# Designing a minibinder against MraZ

The binder covers a surface of MraZ, a transcriptional regulator from Actinomycetota, made of helices, loops and part of a strand. Hydrophobic side chains lie there among polar and acidic ones, and the 64-residue minibinder lays two helices across them.

Target sequence: MEFFGQFEHTIDDKGRMVLPSAYRSEFVDGAYLAFLGDSAALFTPDGWDRYRRKIELSGKFERQDMQVLLSLVSPATPDSQHRVTVSSQLREILSLQREVTIVGSGSFAAIYDRSVWAARQSETLSRDEQGQTLADKFNELTFL

Starting binder: NEALRAAQAYARAVRRILRNGERYAKRQLKKDPSPENRAFFRFVRKVQLDALRRAERRVRKLEQ

Structures and outcomes alike are computed, not measured, with each effect on binding judged from a modelled interface. Every mutant is made from, and compared with, the best design so far, called the template. Mutations are always in the binder.

## Mutant 1

In helix 1, R27 forms a salt bridge with the target's E92. What does R to F at position 27 do?

Result: The mutation is predicted to impair binding, so the template stays. F27 finds no lasting contact with the target. A hydrophobic ring probably suits this spot beside a carboxylate poorly.

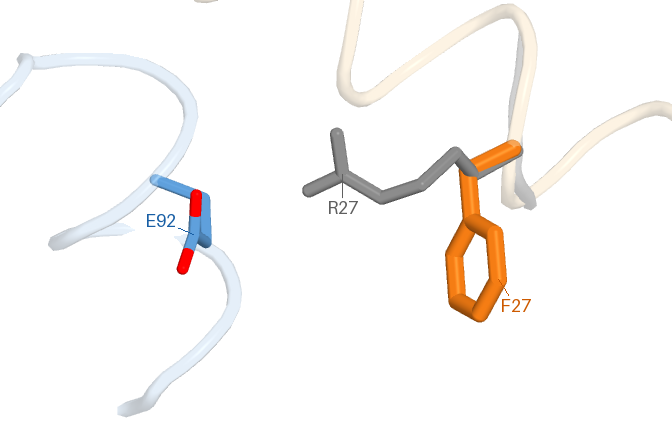
R to F at position 27 near E92, with the old side chain gray, the new one orange and target residues blue. These views use one predicted model apiece and draw its polar contacts as dashes; only those that persist from model to model count as bonds in the text.

## Mutant 2

N20, in helix 1, hydrogen-bonds to the target's S95. How does N to Q at position 20 fare?

Result: Predicted affinity decreases, and N20 is kept. Q20 still touches S95, but its hydrogen bond goes to the target's E92. The extra methylene may carry the amide past its better partner.

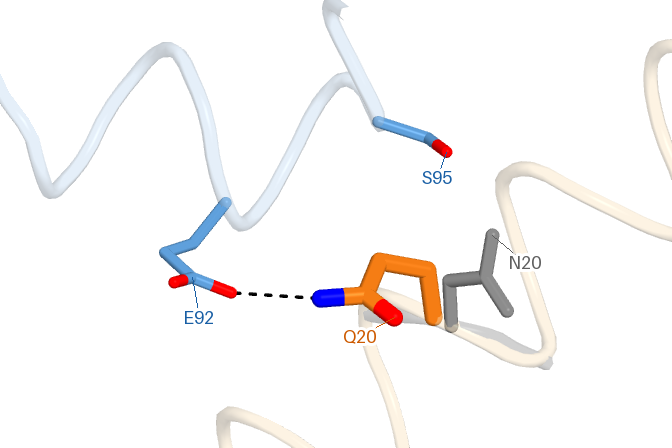
N to Q at position 20, with target residues E92 and S95.

## Mutant 3

F40, in helix 2, rests against the target's L72 and Q89. What follows from F to Q at position 40?

Result: This mutant is a better predicted binder and becomes the template. Q40 keeps the L72 contact and hydrogen-bonds to the target's Q89 and S71, including the S71 backbone. The binder's V44 now reaches L72 too. A slimmer, more flexible side chain may let the helix settle better than the ring does.

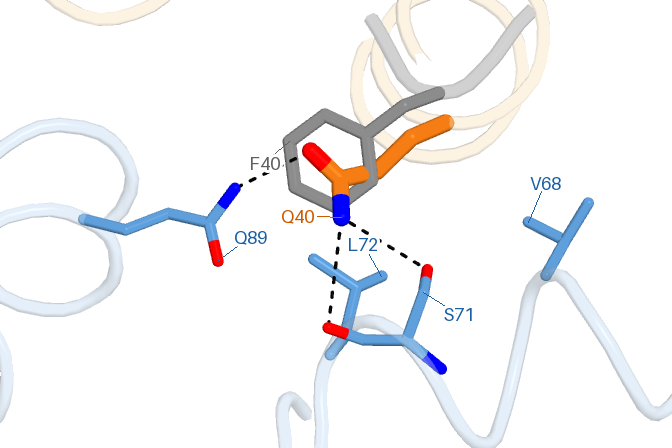
F to Q at position 40, with target residues V68, S71, L72 and Q89.

## Mutant 4

The binder's A7 grazes the target's E123, F43 lies against F35, V68, L69 and L72, and A51 has no stable partner. What happens with A to K at position 7, F to L at position 43 and A to I at position 51?

Result: Predicted binding is stronger, and all three mutations join the template. K7 lies along the target's E123, hydrogen-bonding to S126 and the backbone of E123 and R127. L43 retains only V68 and L69, while I51 meets G37. Some contacts fade, including the binder's R58 bond to the R127 backbone. The lysine's reach and the isoleucine's added surface could both help, but neither is tested alone.

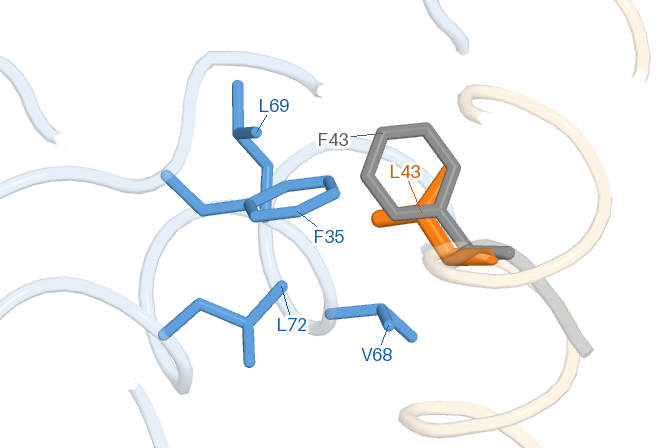
F to L at position 43, with target residues F35, V68, L69 and L72.

## Mutant 5

R58, late in helix 2, lies against the target's E123 and forms a salt bridge with it. What is the effect of R to W at position 58?

Result: Predicted binding is weaker, so R58 stays. W58 touches the target's E123 and E129 and hydrogen-bonds to E129, while the binder's K7 takes up a salt bridge with E123. This acidic patch probably prefers a positive charge to a neutral ring.

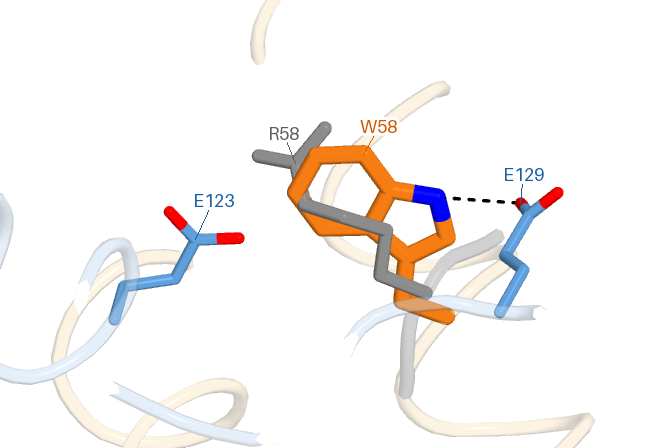
R to W at position 58, with target residues E123 and E129.

## Mutant 6

The binder's I17 sits against the target's L94 and V116, R58 pairs with E123, and L62 skims the loop from R127 to E129. How do I to M at position 17, R to E at position 58 and L to H at position 62 fare together?

Result: The combination is a poorer predicted binder and is set aside. M17 adds contact with the target's D38, and H62 hydrogen-bonds to the loop's backbone. E58, however, puts a negative charge beside E123. Repulsion is a plausible cause, though the other mutations may contribute.

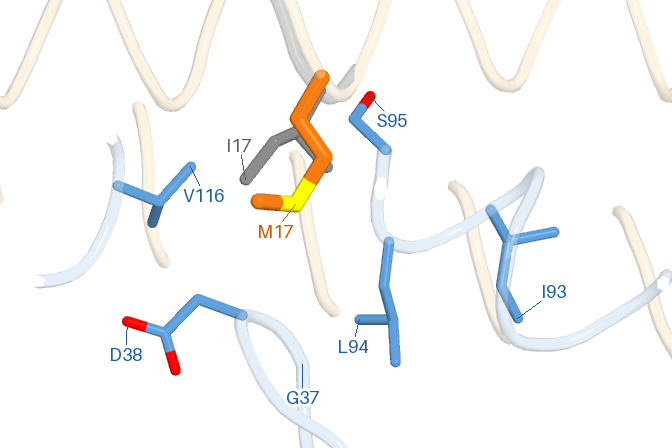
I to M at position 17, with target residues including D38, L94 and V116.

## Mutant 7

The template's R27 still pairs with the target's E92. What about R to Q at position 27?

Result: Predicted affinity is about the same, and the template keeps R27. Q27 has no persistent target contact, so the salt bridge appears dispensable. This suggests that the cost in mutant 1 comes from the phenylalanine itself.

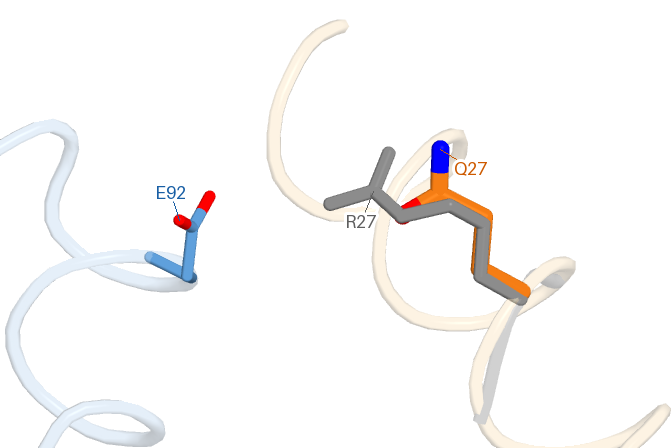
R to Q at position 27, with target residue E92.

## Mutant 8

The binder's Y10 hydrogen-bonds to the target's D38 and lies against A119, R120 and E123. I17 touches L94 and V116, and L62 brushes the loop around D128. What comes of Y to Q at position 10, I to K at position 17 and L to A at position 62?

Result: Predicted affinity decreases sharply, and the template stands. The binder shifts on the target. Q10 keeps A119 and bonds to S122, K17 leaves L94 and forms a salt bridge with D113, and A62 loses touch. The binder's N20 and R27 lose their bonds to S95 and E92. Removing the ring and placing a charge at a hydrophobic site may both unseat helix 1.

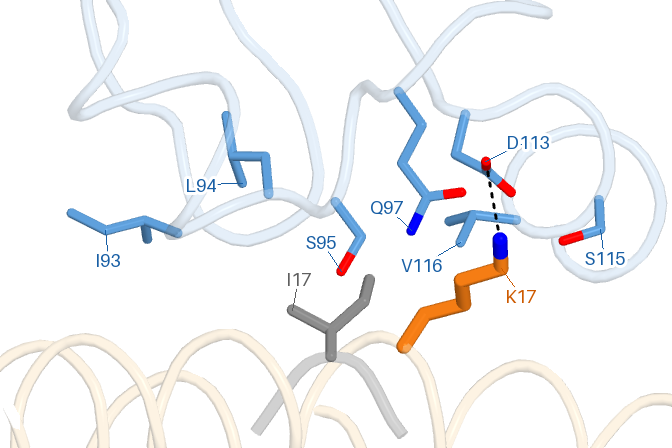
I to K at position 17, with target residues including L94, S95, D113 and V116.

## Mutant 9

In helix 1, K7 bonds to the target's E123, S126 and R127, A13 lightly touches V116 and A119, and I17 contacts L94 and V116. What do K to Y at position 7, A to F at position 13 and I to L at position 17 do?

Result: Together they are predicted to impair binding greatly, and none is kept. Y7 retains the bond to the target's R127 backbone but loses those to E123 and S126. F13 presses on S115, V116 and A119, while L17 trades V116 for D38 and S95. The ring at position 13 may crowd its neighbour off V116, although the effects cannot be separated.

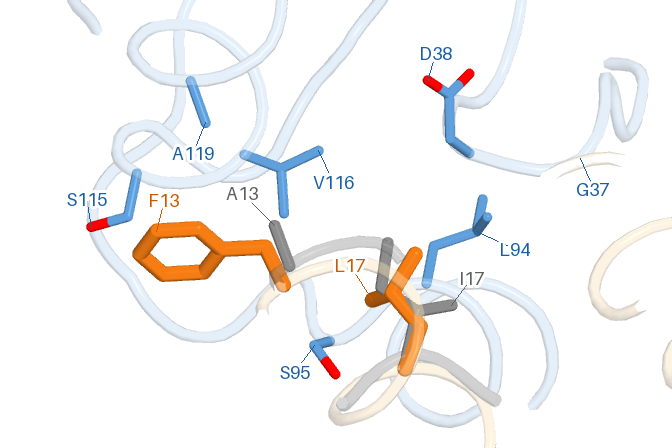
I to L at position 17 and A to F at position 13, with target residues including L94, S115, V116 and A119.

## Mutant 10

The template's Q40 touches the target's L72 and hydrogen-bonds to S71 and Q89. How does Q to L at position 40 compare?

Result: Predicted binding is essentially unchanged, so Q40 remains. L40 keeps the L72 contact without the hydrogen bonds. The gain in mutant 3 therefore probably owes more to replacing the bulky ring than to those bonds.

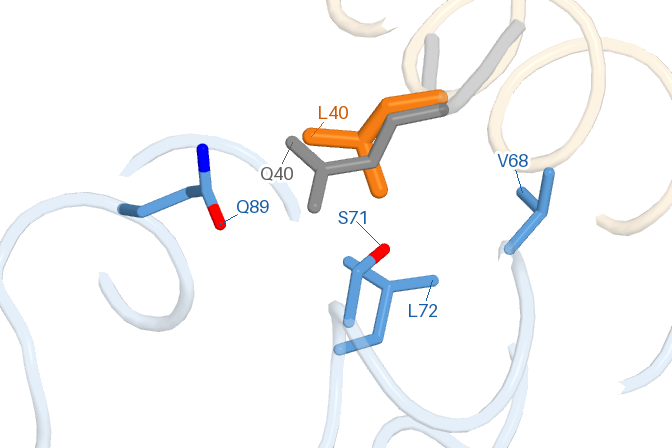
Q to L at position 40, with target residues V68, S71, L72 and Q89.

## Mutant 11

L62, near the binder's C-terminus, only grazes the target's R127, D128 and E129. What does L to F at position 62 bring?

Result: The mutation is predicted to leave binding much as it is, and L62 stays. F62 makes fuller contact with the same residues, but covering a charged loop with a ring seems to offer little.

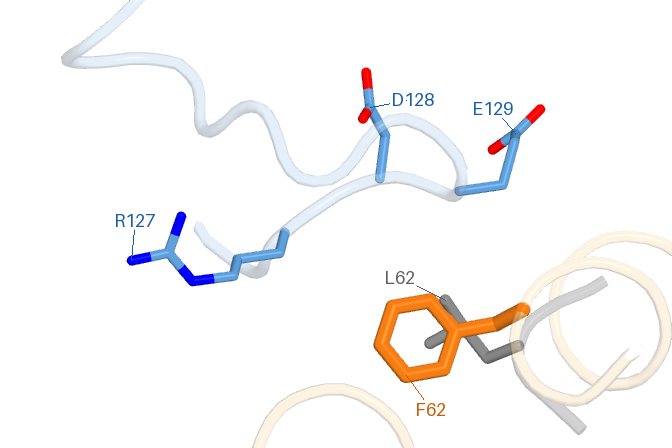
L to F at position 62, with target residues R127, D128 and E129.

## Mutant 12

The binder's Y10 bonds to the target's D38 and rests on A119, R120 and E123. I17 meets L94 and V116, and A39 brushes V68. What follows from Y to W at position 10, I to N at position 17 and A to D at position 39?

Result: Predicted affinity decreases, and the template is retained. W10 spreads onto the target's V116 but loses the hydrogen bond to D38. N17 gives up V116 and bonds to S95, while D39 stays marginal. The binder's Q48 also loses F35 and its bond to the G37 backbone. The lost bonds or the polar residue at position 17 could be responsible.

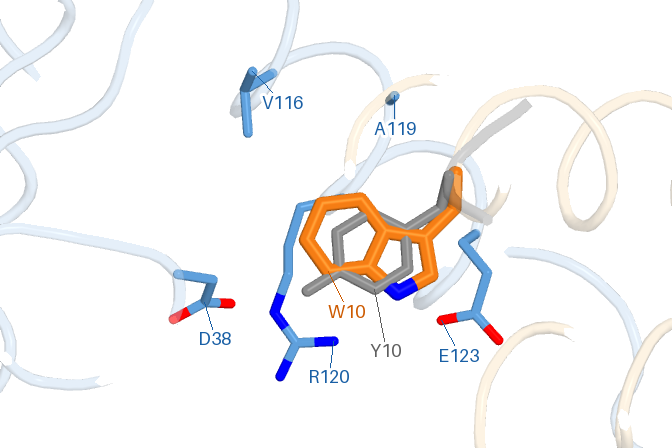
Y to W at position 10, with target residues D38, V116, A119, R120 and E123.

## Mutant 13

The binder's K7 bonds to the target's E123, S126 and R127, A9 skims A119, and V44 nestles against F35, L72 and I93. How do K to N at position 7, A to W at position 9 and V to F at position 44 fare?

Result: This is a poorer predicted binder, so it is dropped. N7 scarcely reaches the target. W9 covers the target's A118, A119 and S122, and F44 adds Q89, while the binder's L43 loses L69. Asparagine may be too short, or phenylalanine may crowd helix 2.

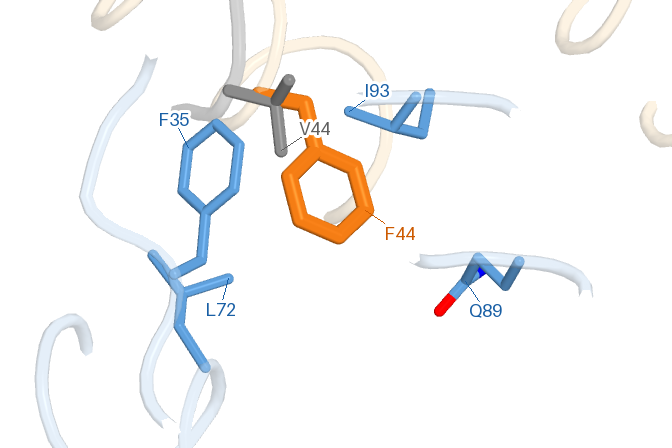
V to F at position 44, with target residues F35, L72, Q89 and I93.

## Mutant 14

The binder's A6 touches the target's S122, A13 grazes V116 and A119, and L62 skims the loop around D128. What happens with A to S at position 6, A to V at position 13 and L to Q at position 62?

Result: Predicted affinity hardly moves, and the template is unchanged. S6 hydrogen-bonds to the target's S122, V13 meets V116, and Q62 remains peripheral. The binder's K61 loses its salt bridge with E129. These modest changes may each matter little, or may cancel.

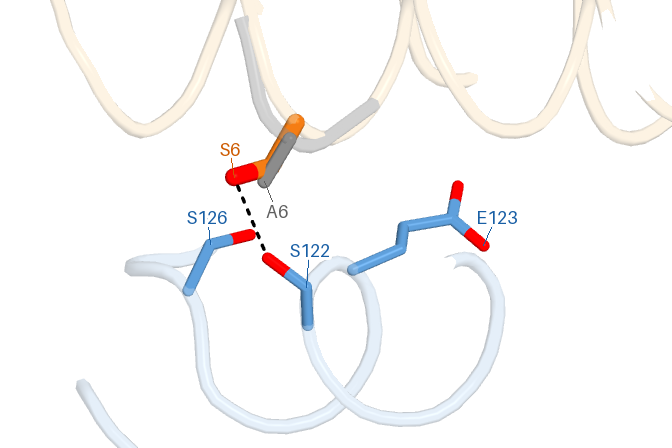
A to S at position 6, with target residues S122, E123 and S126.

## Mutant 15

The binder's I17 lies against the target's L94 and V116. What does I to W at position 17 do?

Result: Predicted binding is much weaker, and I17 stays. W17 leaves V116, spreads over the target's G37, D38, L94 and S95, and hydrogen-bonds to the L94 backbone. The binder's Y10 and N20 lose their bonds to D38 and S95, and Y24 loses Q89. The indole is probably too large, disturbing contacts along helix 1.

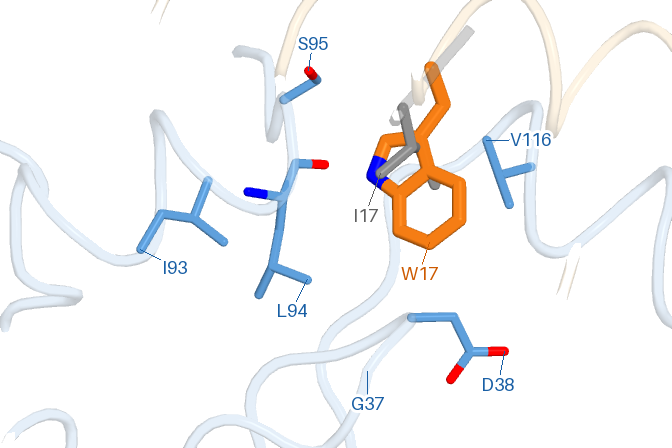
I to W at position 17, with target residues including G37, D38, L94, S95 and V116.

## Mutant 16

The binder's R27 and R58 form salt bridges with the target's E92 and E123, and L62 brushes the loop around D128. What comes of R to S at position 27, R to F at position 58 and L to I at position 62?

Result: The mutant is a far poorer predicted binder and is not kept. It cannot be placed reliably on the target, so its contacts explain nothing. Losing R58 may contribute, as mutant 5 suggests, and so may removing both positive charges at once.

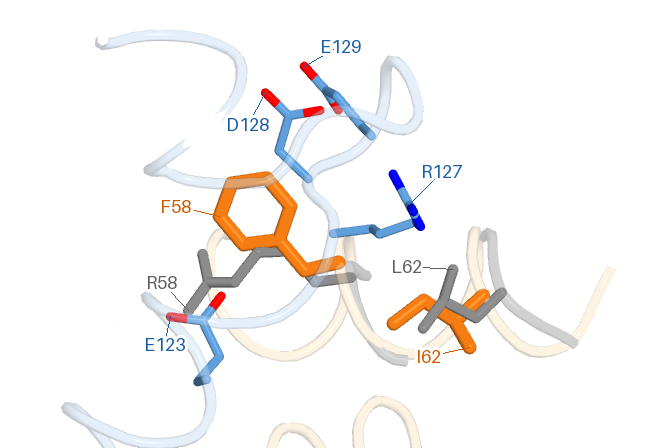
R to F at position 58 and L to I at position 62, with target residues E123, R127, D128 and E129.

## The final design

The best design is mutant 4, carrying Q40 from mutant 3 along with K7, L43 and I51. Its predicted binding is far stronger than that of the starting design, and its interface is modelled with confidence.

Final binder: NEALRAKQAYARAVRRILRNGERYAKRQLKKDPSPENRAQFRLVRKVQLDILRRAERRVRKLEQ

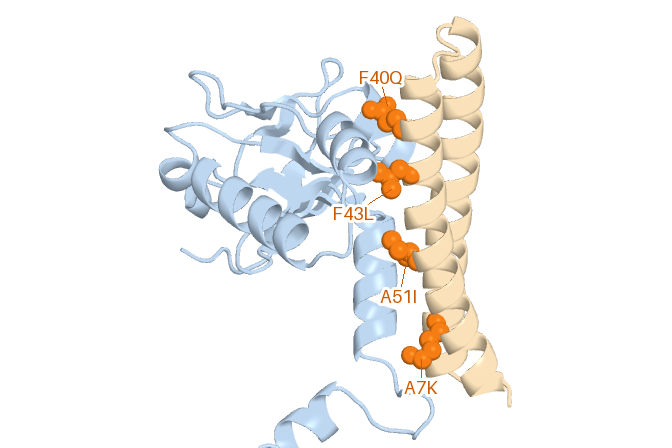
The final complex, with the target pale blue, the binder pale orange and side chains that differ from the start as orange spheres.

## What MraZ wants from a binder

On helix 1, the predictions favor a medium-sized hydrophobic residue, isoleucine, at position 17 against the target's L94 and V116. Around it, the binder's Y10 and N20 hydrogen-bond to D38 and S95, and Y24 covers Q89, E92 and I93. Position 27 accepts arginine or glutamine.

On helix 2, they favor glutamine or leucine over phenylalanine at position 40. The binder's L43, V44 and V47 cover the target's hydrophobic patch of F35, V68, L69, L72 and I93, while Q48 and I51 meet G37. Near the target's E123, they favor arginine at position 58 and probably lysine at position 7, though K7 is never tested alone. Extra contact at position 62 earns little.

The predictions argue against large rings at positions 17, 27 and 58, a longer amide at position 20 and, less certainly, a negative charge facing E123. New contacts appear to be of little use when they displace the ones that seat the helices.